The binder covers a patch of helix, strand and loop on a MarR family winged helix-turn-helix transcriptional regulator from Gammaproteobacteria. The patch mixes exposed hydrophobic side chains with polar groups and backbone available for hydrogen bonds.

Target sequence: MNVSSVDNNEELIIQQLLTRPGFMMRRGFHEVRNYFETACSETGLTAQQYDVLYVLSFVPHMLQTSIGHFLTLDKSTTALVIKKLETKGHIERKTLASDSRQRVVRLTAQGHEVLEQAADAAQGSQQVVKDILGDRDYRQLLKLLAKLVNALDYQRNLAADPWDED

Starting design, a minibinder of 77 residues: DKEELKELKKELKELVKELKSTTDEKIILKILKKLEQLIIRLHVIKADHEDDEEIREEASELIKEAEKAHQEIWDKI

All structures and binding effects here are computed rather than measured, and may be mistaken. Each mutant is built from the best design so far, the reference, and compared with it.

## Positions 25 and 43

Suppose we swap E to Q at position 25 and H to T at position 43. Would that be an upgrade for binding? No, the prediction is a downgrade. On the binder's second helix, E25 lies against target L96 and hydrogen-bonds to the side chain and backbone of target S98. Q25 only grazes them, while T43 keeps the histidine's contact with target F58. Either swap could be responsible, and both are dropped.

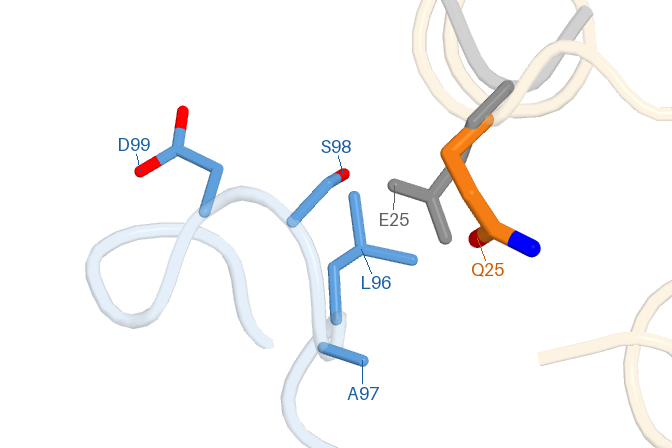
E to Q at position 25 near target L96 and S98, with the old side chain gray, the new one orange and target residues blue. In every panel, a dashed line is a polar contact in that particular model; a bond that most other predictions lack is treated as absent in the text.

## Glutamine at 25

True or false: E to Q at position 25, alone, strengthens binding. False; predicted binding gets weaker. The amide still hydrogen-bonds to target S98, but loses the bond to its backbone and the contact with target L96. Packing also changes elsewhere, so the cost may not be purely local. E25 stays.

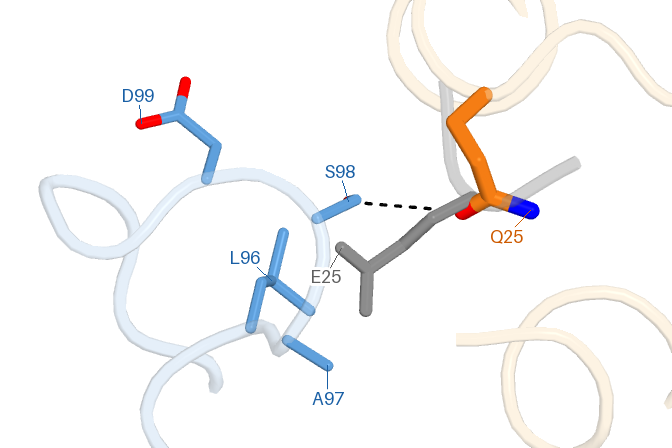
E to Q at position 25, beside target L96, A97 and S98.

## Phenylalanine at 74

How does W to F at position 74 compare with the reference? Its predicted affinity falls short. On the third helix, W74 spreads across target H61, E92, K94, V104 and R106 and hydrogen-bonds to K94 through the backbone. Phenylalanine reaches only H61 and V104, the binder shifts, and its E25 loses both bonds to target S98. The smaller ring probably cannot span this surface, and W74 stays.

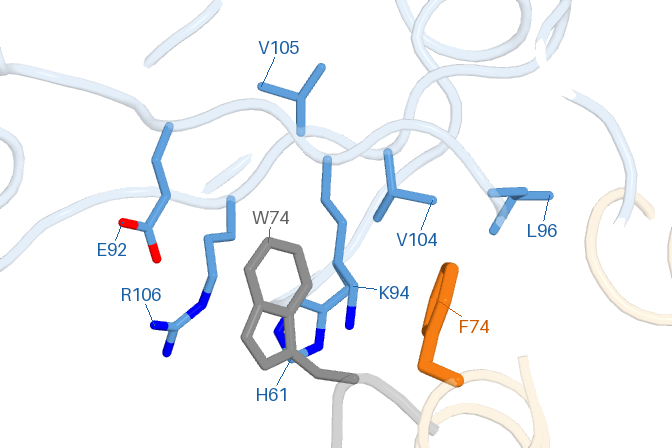
W to F at position 74, among target H61, E92, K94, V104 and R106.

## Tryptophan at 70

Does H to W at position 70 reduce affinity? No, predicted affinity increases. H70, on the third helix, touches target V59, P60 and H61 and hydrogen-bonds to H61. Tryptophan gives up that bonding and rests against target H61, M62 and V104, while binder Q71 gains a bond to H61. A more hydrophobic side chain may suit this partly nonpolar site. This mutant becomes the reference.

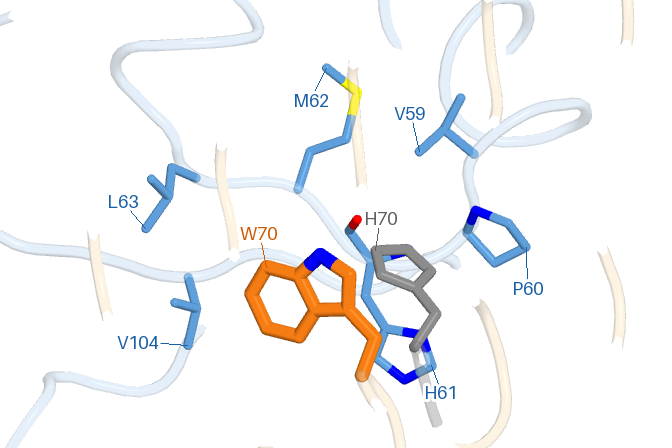
H to W at position 70, with target V59, P60, H61, M62 and V104.

## Positions 43 and 74

What happens to binding with H to K at position 43 and W to E at position 74? It is predicted to be severely impaired, and the binder can no longer be placed reliably on the target. In the reference, H43 touches target F58 and bonds to its backbone, while W74 covers a broad stretch of strand. Replacing that large ring with a charge near target E92 is a plausible cause, though the swaps are not separated. Both are dropped.

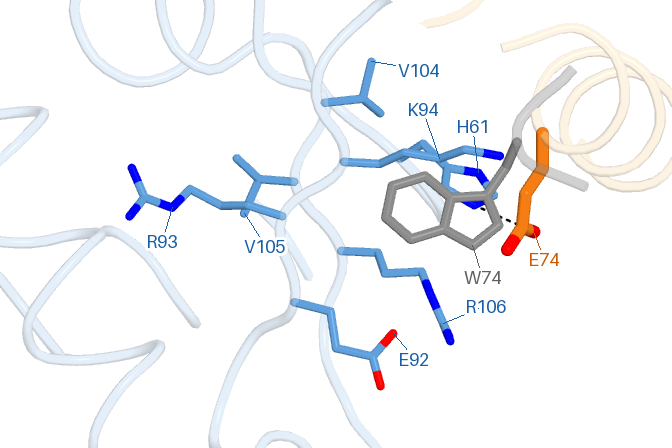
W to E at position 74, with target H61, E92, K94, V104 and R106.

## Arginine at 25

Would swapping in E to R at position 25 be an upgrade? No, the prediction is more of a wash. Arginine touches only target A97, giving up the packing against L96 and S98 and the hydrogen bond to S98. The contacts do not explain why this is tolerated when glutamine is not. The reference keeps E25.

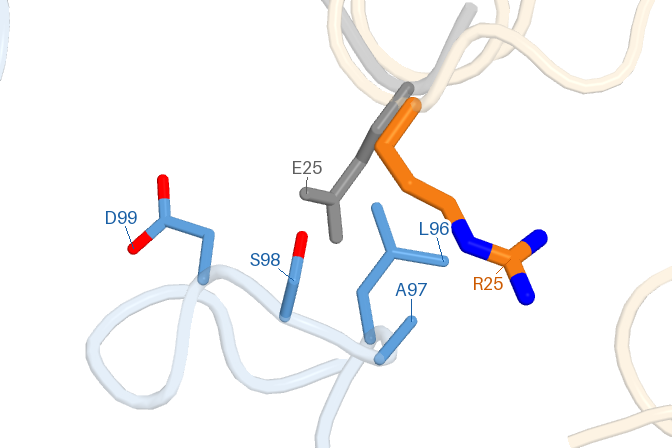
E to R at position 25, beside target L96, A97 and S98.

## Positions 70 and 77

True or false: W to M at position 70 with I to L at position 77 strengthens binding. True, predicted binding improves. Methionine lies against target V59 and H61, leaving M62 and V104. At the binder's tail, leucine keeps the isoleucine's contacts with target K94 and L96 and adds V104, while binder L32 regains target L63 and V104. The hydrophobic side chains may fit together better, but neither swap can be credited alone. Both enter the new reference.

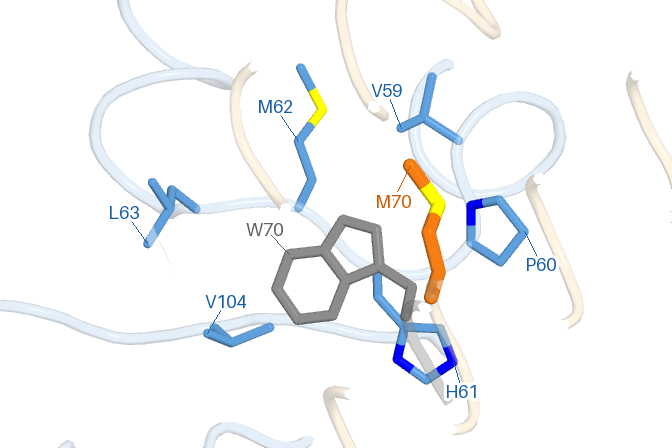
W to M at position 70, with target V59, H61, M62 and V104.

## Positions 25 and 67

How does the mutant with E to I at position 25 and E to V at position 67 compare? It is predicted to fall short of the reference. E25 now hydrogen-bonds to target A97 and S98, whereas isoleucine has no polar side-chain atoms and just brushes S98. On the third helix, V67 touches target P60 as E67 does. The larger contact change is at 25, but that does not establish the cause. Neither swap is kept.

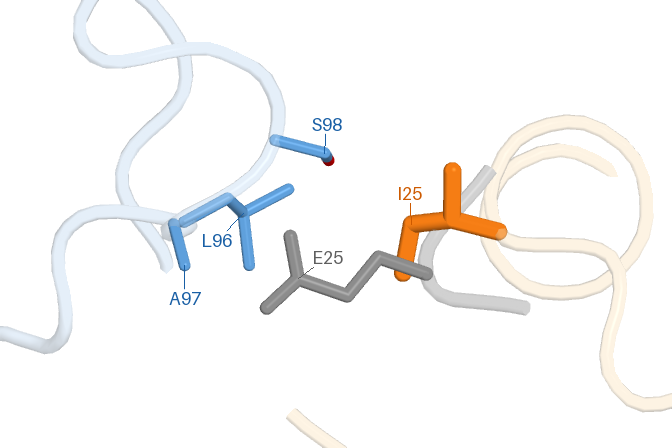
E to I at position 25, beside target L96, A97 and S98.

## Aspartate at 25

Does E to D at position 25 reduce affinity? No, predicted affinity holds steady. The shorter acid loses target A97 but still touches L96 and bonds to both the side chain and backbone of S98. Keeping the carboxylate seems to preserve most of the arrangement. The reference is unchanged.

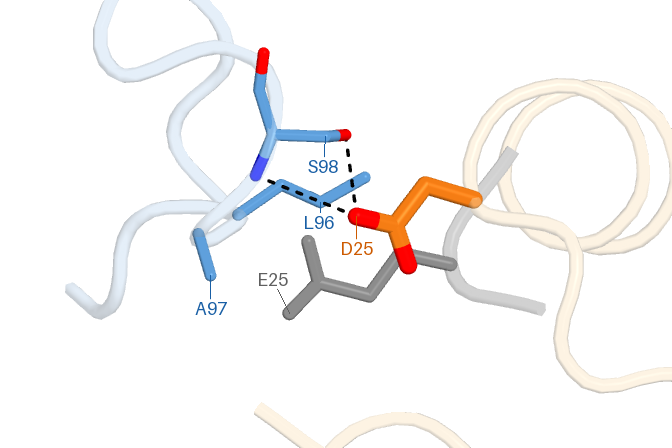
E to D at position 25, with target L96, A97 and S98.

## Tyrosine at 29

What is the outcome of L to Y at position 29? Predicted binding is about the same. L29, on the second helix, meets target L63, L96 and Q102, and tyrosine meets the same residues. There appears to be room for a ring but little reward for it, so L29 stays.

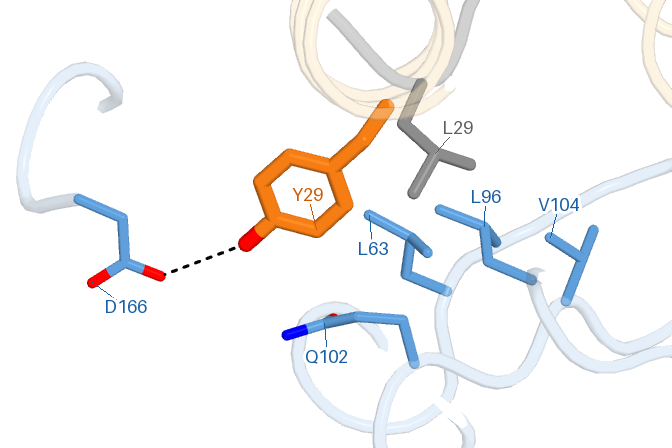
L to Y at position 29, among target L63, L96 and Q102.

## Positions 25 and 40

Suppose we swap E to Y at position 25 and I to K at position 40. Is that an upgrade? No, it is a predicted downgrade. Tyrosine touches only target L96 and makes none of the glutamate's hydrogen bonds. On the second helix, K40 keeps the isoleucine's contacts with target V59 and F70, but brings a charge to those hydrophobic side chains. Either change could hurt, and both are dropped.

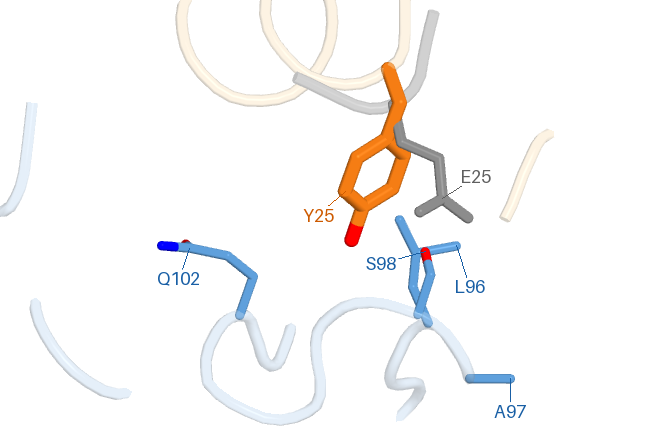
E to Y at position 25, near target L96, A97 and S98.

## Glutamine at 77

True or false: L to Q at position 77 strengthens binding. False; predicted binding is essentially unchanged. Glutamine keeps target K94 and L96, loses V104 and bonds to the backbone of A97. Binder E25 meanwhile loses its own bond to that backbone, so gains and losses may cancel. L77 stays.

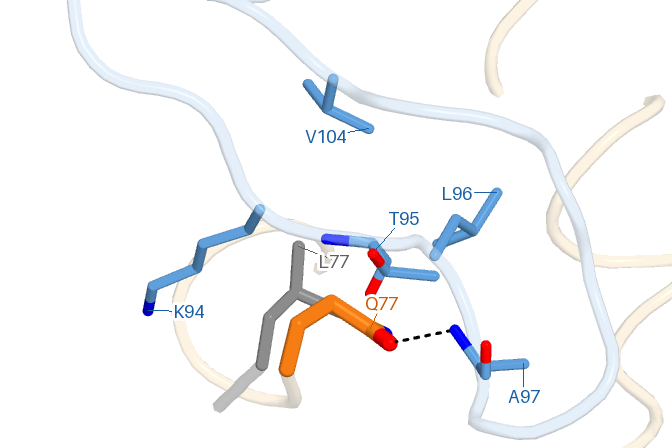
L to Q at position 77, with target K94, L96, A97 and V104.

## Positions 32 and 36

How does L to Q at position 32 with E to A at position 36 measure up? It falls short of the reference in predicted affinity. Both sit on the second helix. Q32 trades the leucine's packing against target L63 and V104 for hydrogen bonds to target H61. E36 touches target V59 and M62 and bonds to S66 and the L63 backbone, whereas alanine scarcely reaches V59. The new bonds apparently cannot cover the combined losses, and neither swap is kept.

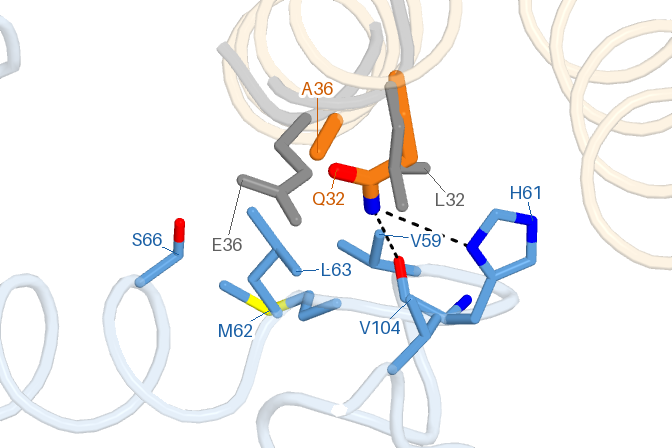
L to Q at position 32 and E to A at position 36, with target V59, H61, M62, L63, S66 and V104.

## Methionine at 77

Does L to M at position 77 reduce affinity? No, it looks steady in the prediction. Methionine, also hydrophobic, keeps the leucine's contacts with target K94, L96 and V104 and adds T95. The extra reach brings no clear benefit, and the reference stands.

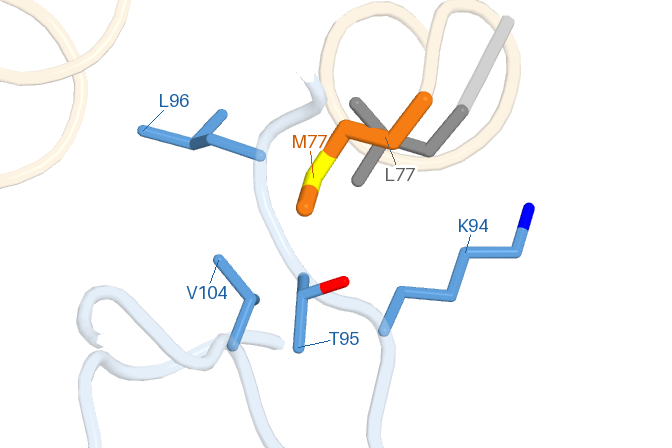
L to M at position 77, with target K94, T95, L96 and V104.

## Tryptophan at 77

How would you describe the effect of L to W at position 77? Binding is predicted to be largely unchanged. Tryptophan keeps the leucine's partners, adds target L63, T95 and Q102, and bonds to the K94 backbone. However, binder E25 loses its bond to target A97, and binder L29 loses target L96. The ring may be gaining at its neighbours' expense, and L77 stays.

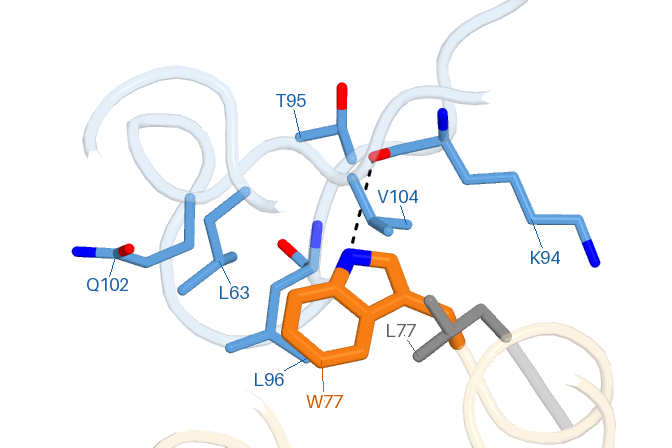
L to W at position 77, among target L63, K94, T95, L96, Q102 and V104.

## Leucine at 70

Would M to L at position 70 be an upgrade? No, it is a predicted wash. Leucine keeps target H61 and loses V59, while binder L32 picks up target M62. Either of these similarly sized hydrophobic side chains seems to serve. M70 stays.

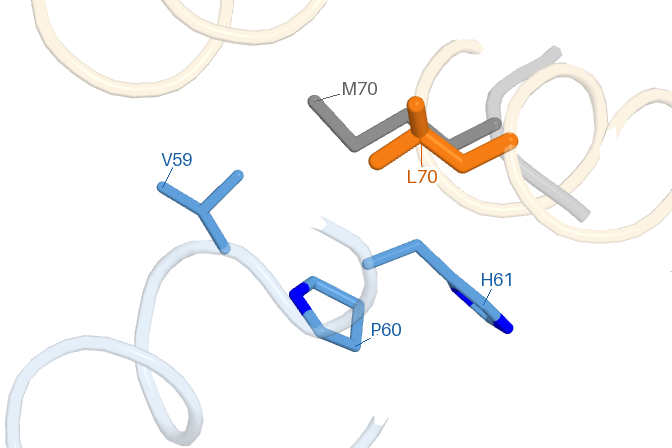
M to L at position 70, beside target V59, P60 and H61.

## Asparagine at 29

True or false: L to N at position 29 strengthens binding. False; predicted binding hardly moves. Asparagine still meets target L63 and L96 and loses only Q102. Accepting a polar side chain suggests that this position depends little on hydrophobic packing. The reference keeps L29.

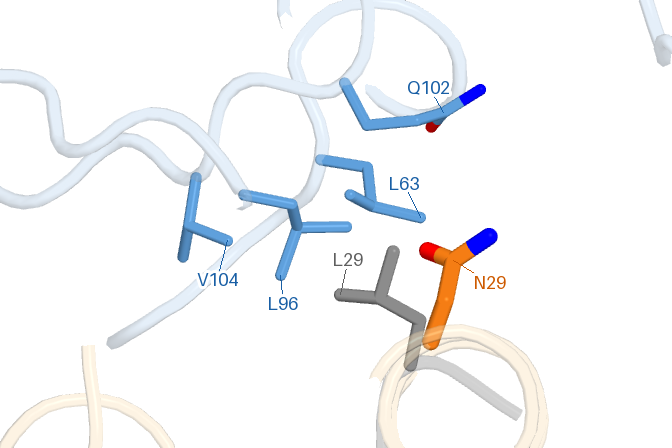
L to N at position 29, with target L63, L96 and Q102.

## Alanine at 29

How does L to A at position 29 compare with the reference? It matches closely in predicted affinity. Alanine makes only glancing contact with the leucine's partners, target L63, L96 and Q102. Together with tyrosine and asparagine, this suggests that the side chain here contributes little. The swap is not carried forward.

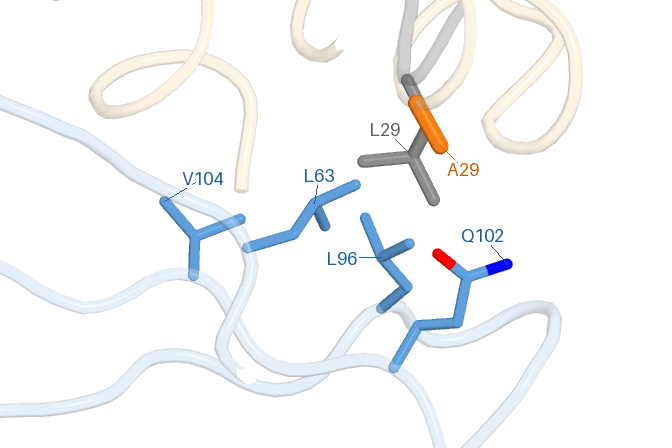
L to A at position 29, near target L63, L96 and Q102.

## What the target favors

The best design differs from the start by H to M at position 70 and I to L at position 77. It is predicted to bind far better, with a confidently modelled interface.

Final sequence: DKEELKELKKELKELVKELKSTTDEKIILKILKKLEQLIIRLHVIKADHEDDEEIREEASELIKEAEKAMQEIWDKL

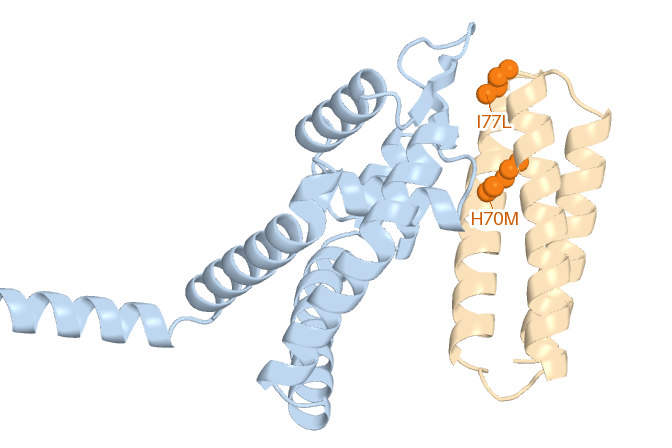
The final complex, with the target pale blue, the binder pale orange and side chains that differ from the start as orange spheres.

The predictions favor tryptophan at binder position 74, spanning target H61 and the neighbouring strands, and a hydrophobic side chain such as methionine or leucine at 70, against H61. At 25, either acid suits the target loop around S98. Arginine is also tolerated there, so the hydrogen bonds are not indispensable.

On the second helix, the predictions favor keeping L32 against target L63 and V104, E36 bonded to target S66 and the L63 backbone, I40 against target V59 and F70, and H43 beside target F58. These binder positions are changed only in paired swaps, so their individual importance is uncertain. Positions 29 and 77 accept varied side chains, and extra contacts at 77 bring no clear predicted gain.

The swaps to avoid are a smaller ring at 74, glutamine at 25 and, more tentatively, a charge at 74 or 40, isoleucine or tyrosine at 25, and removing L32 and E36 together.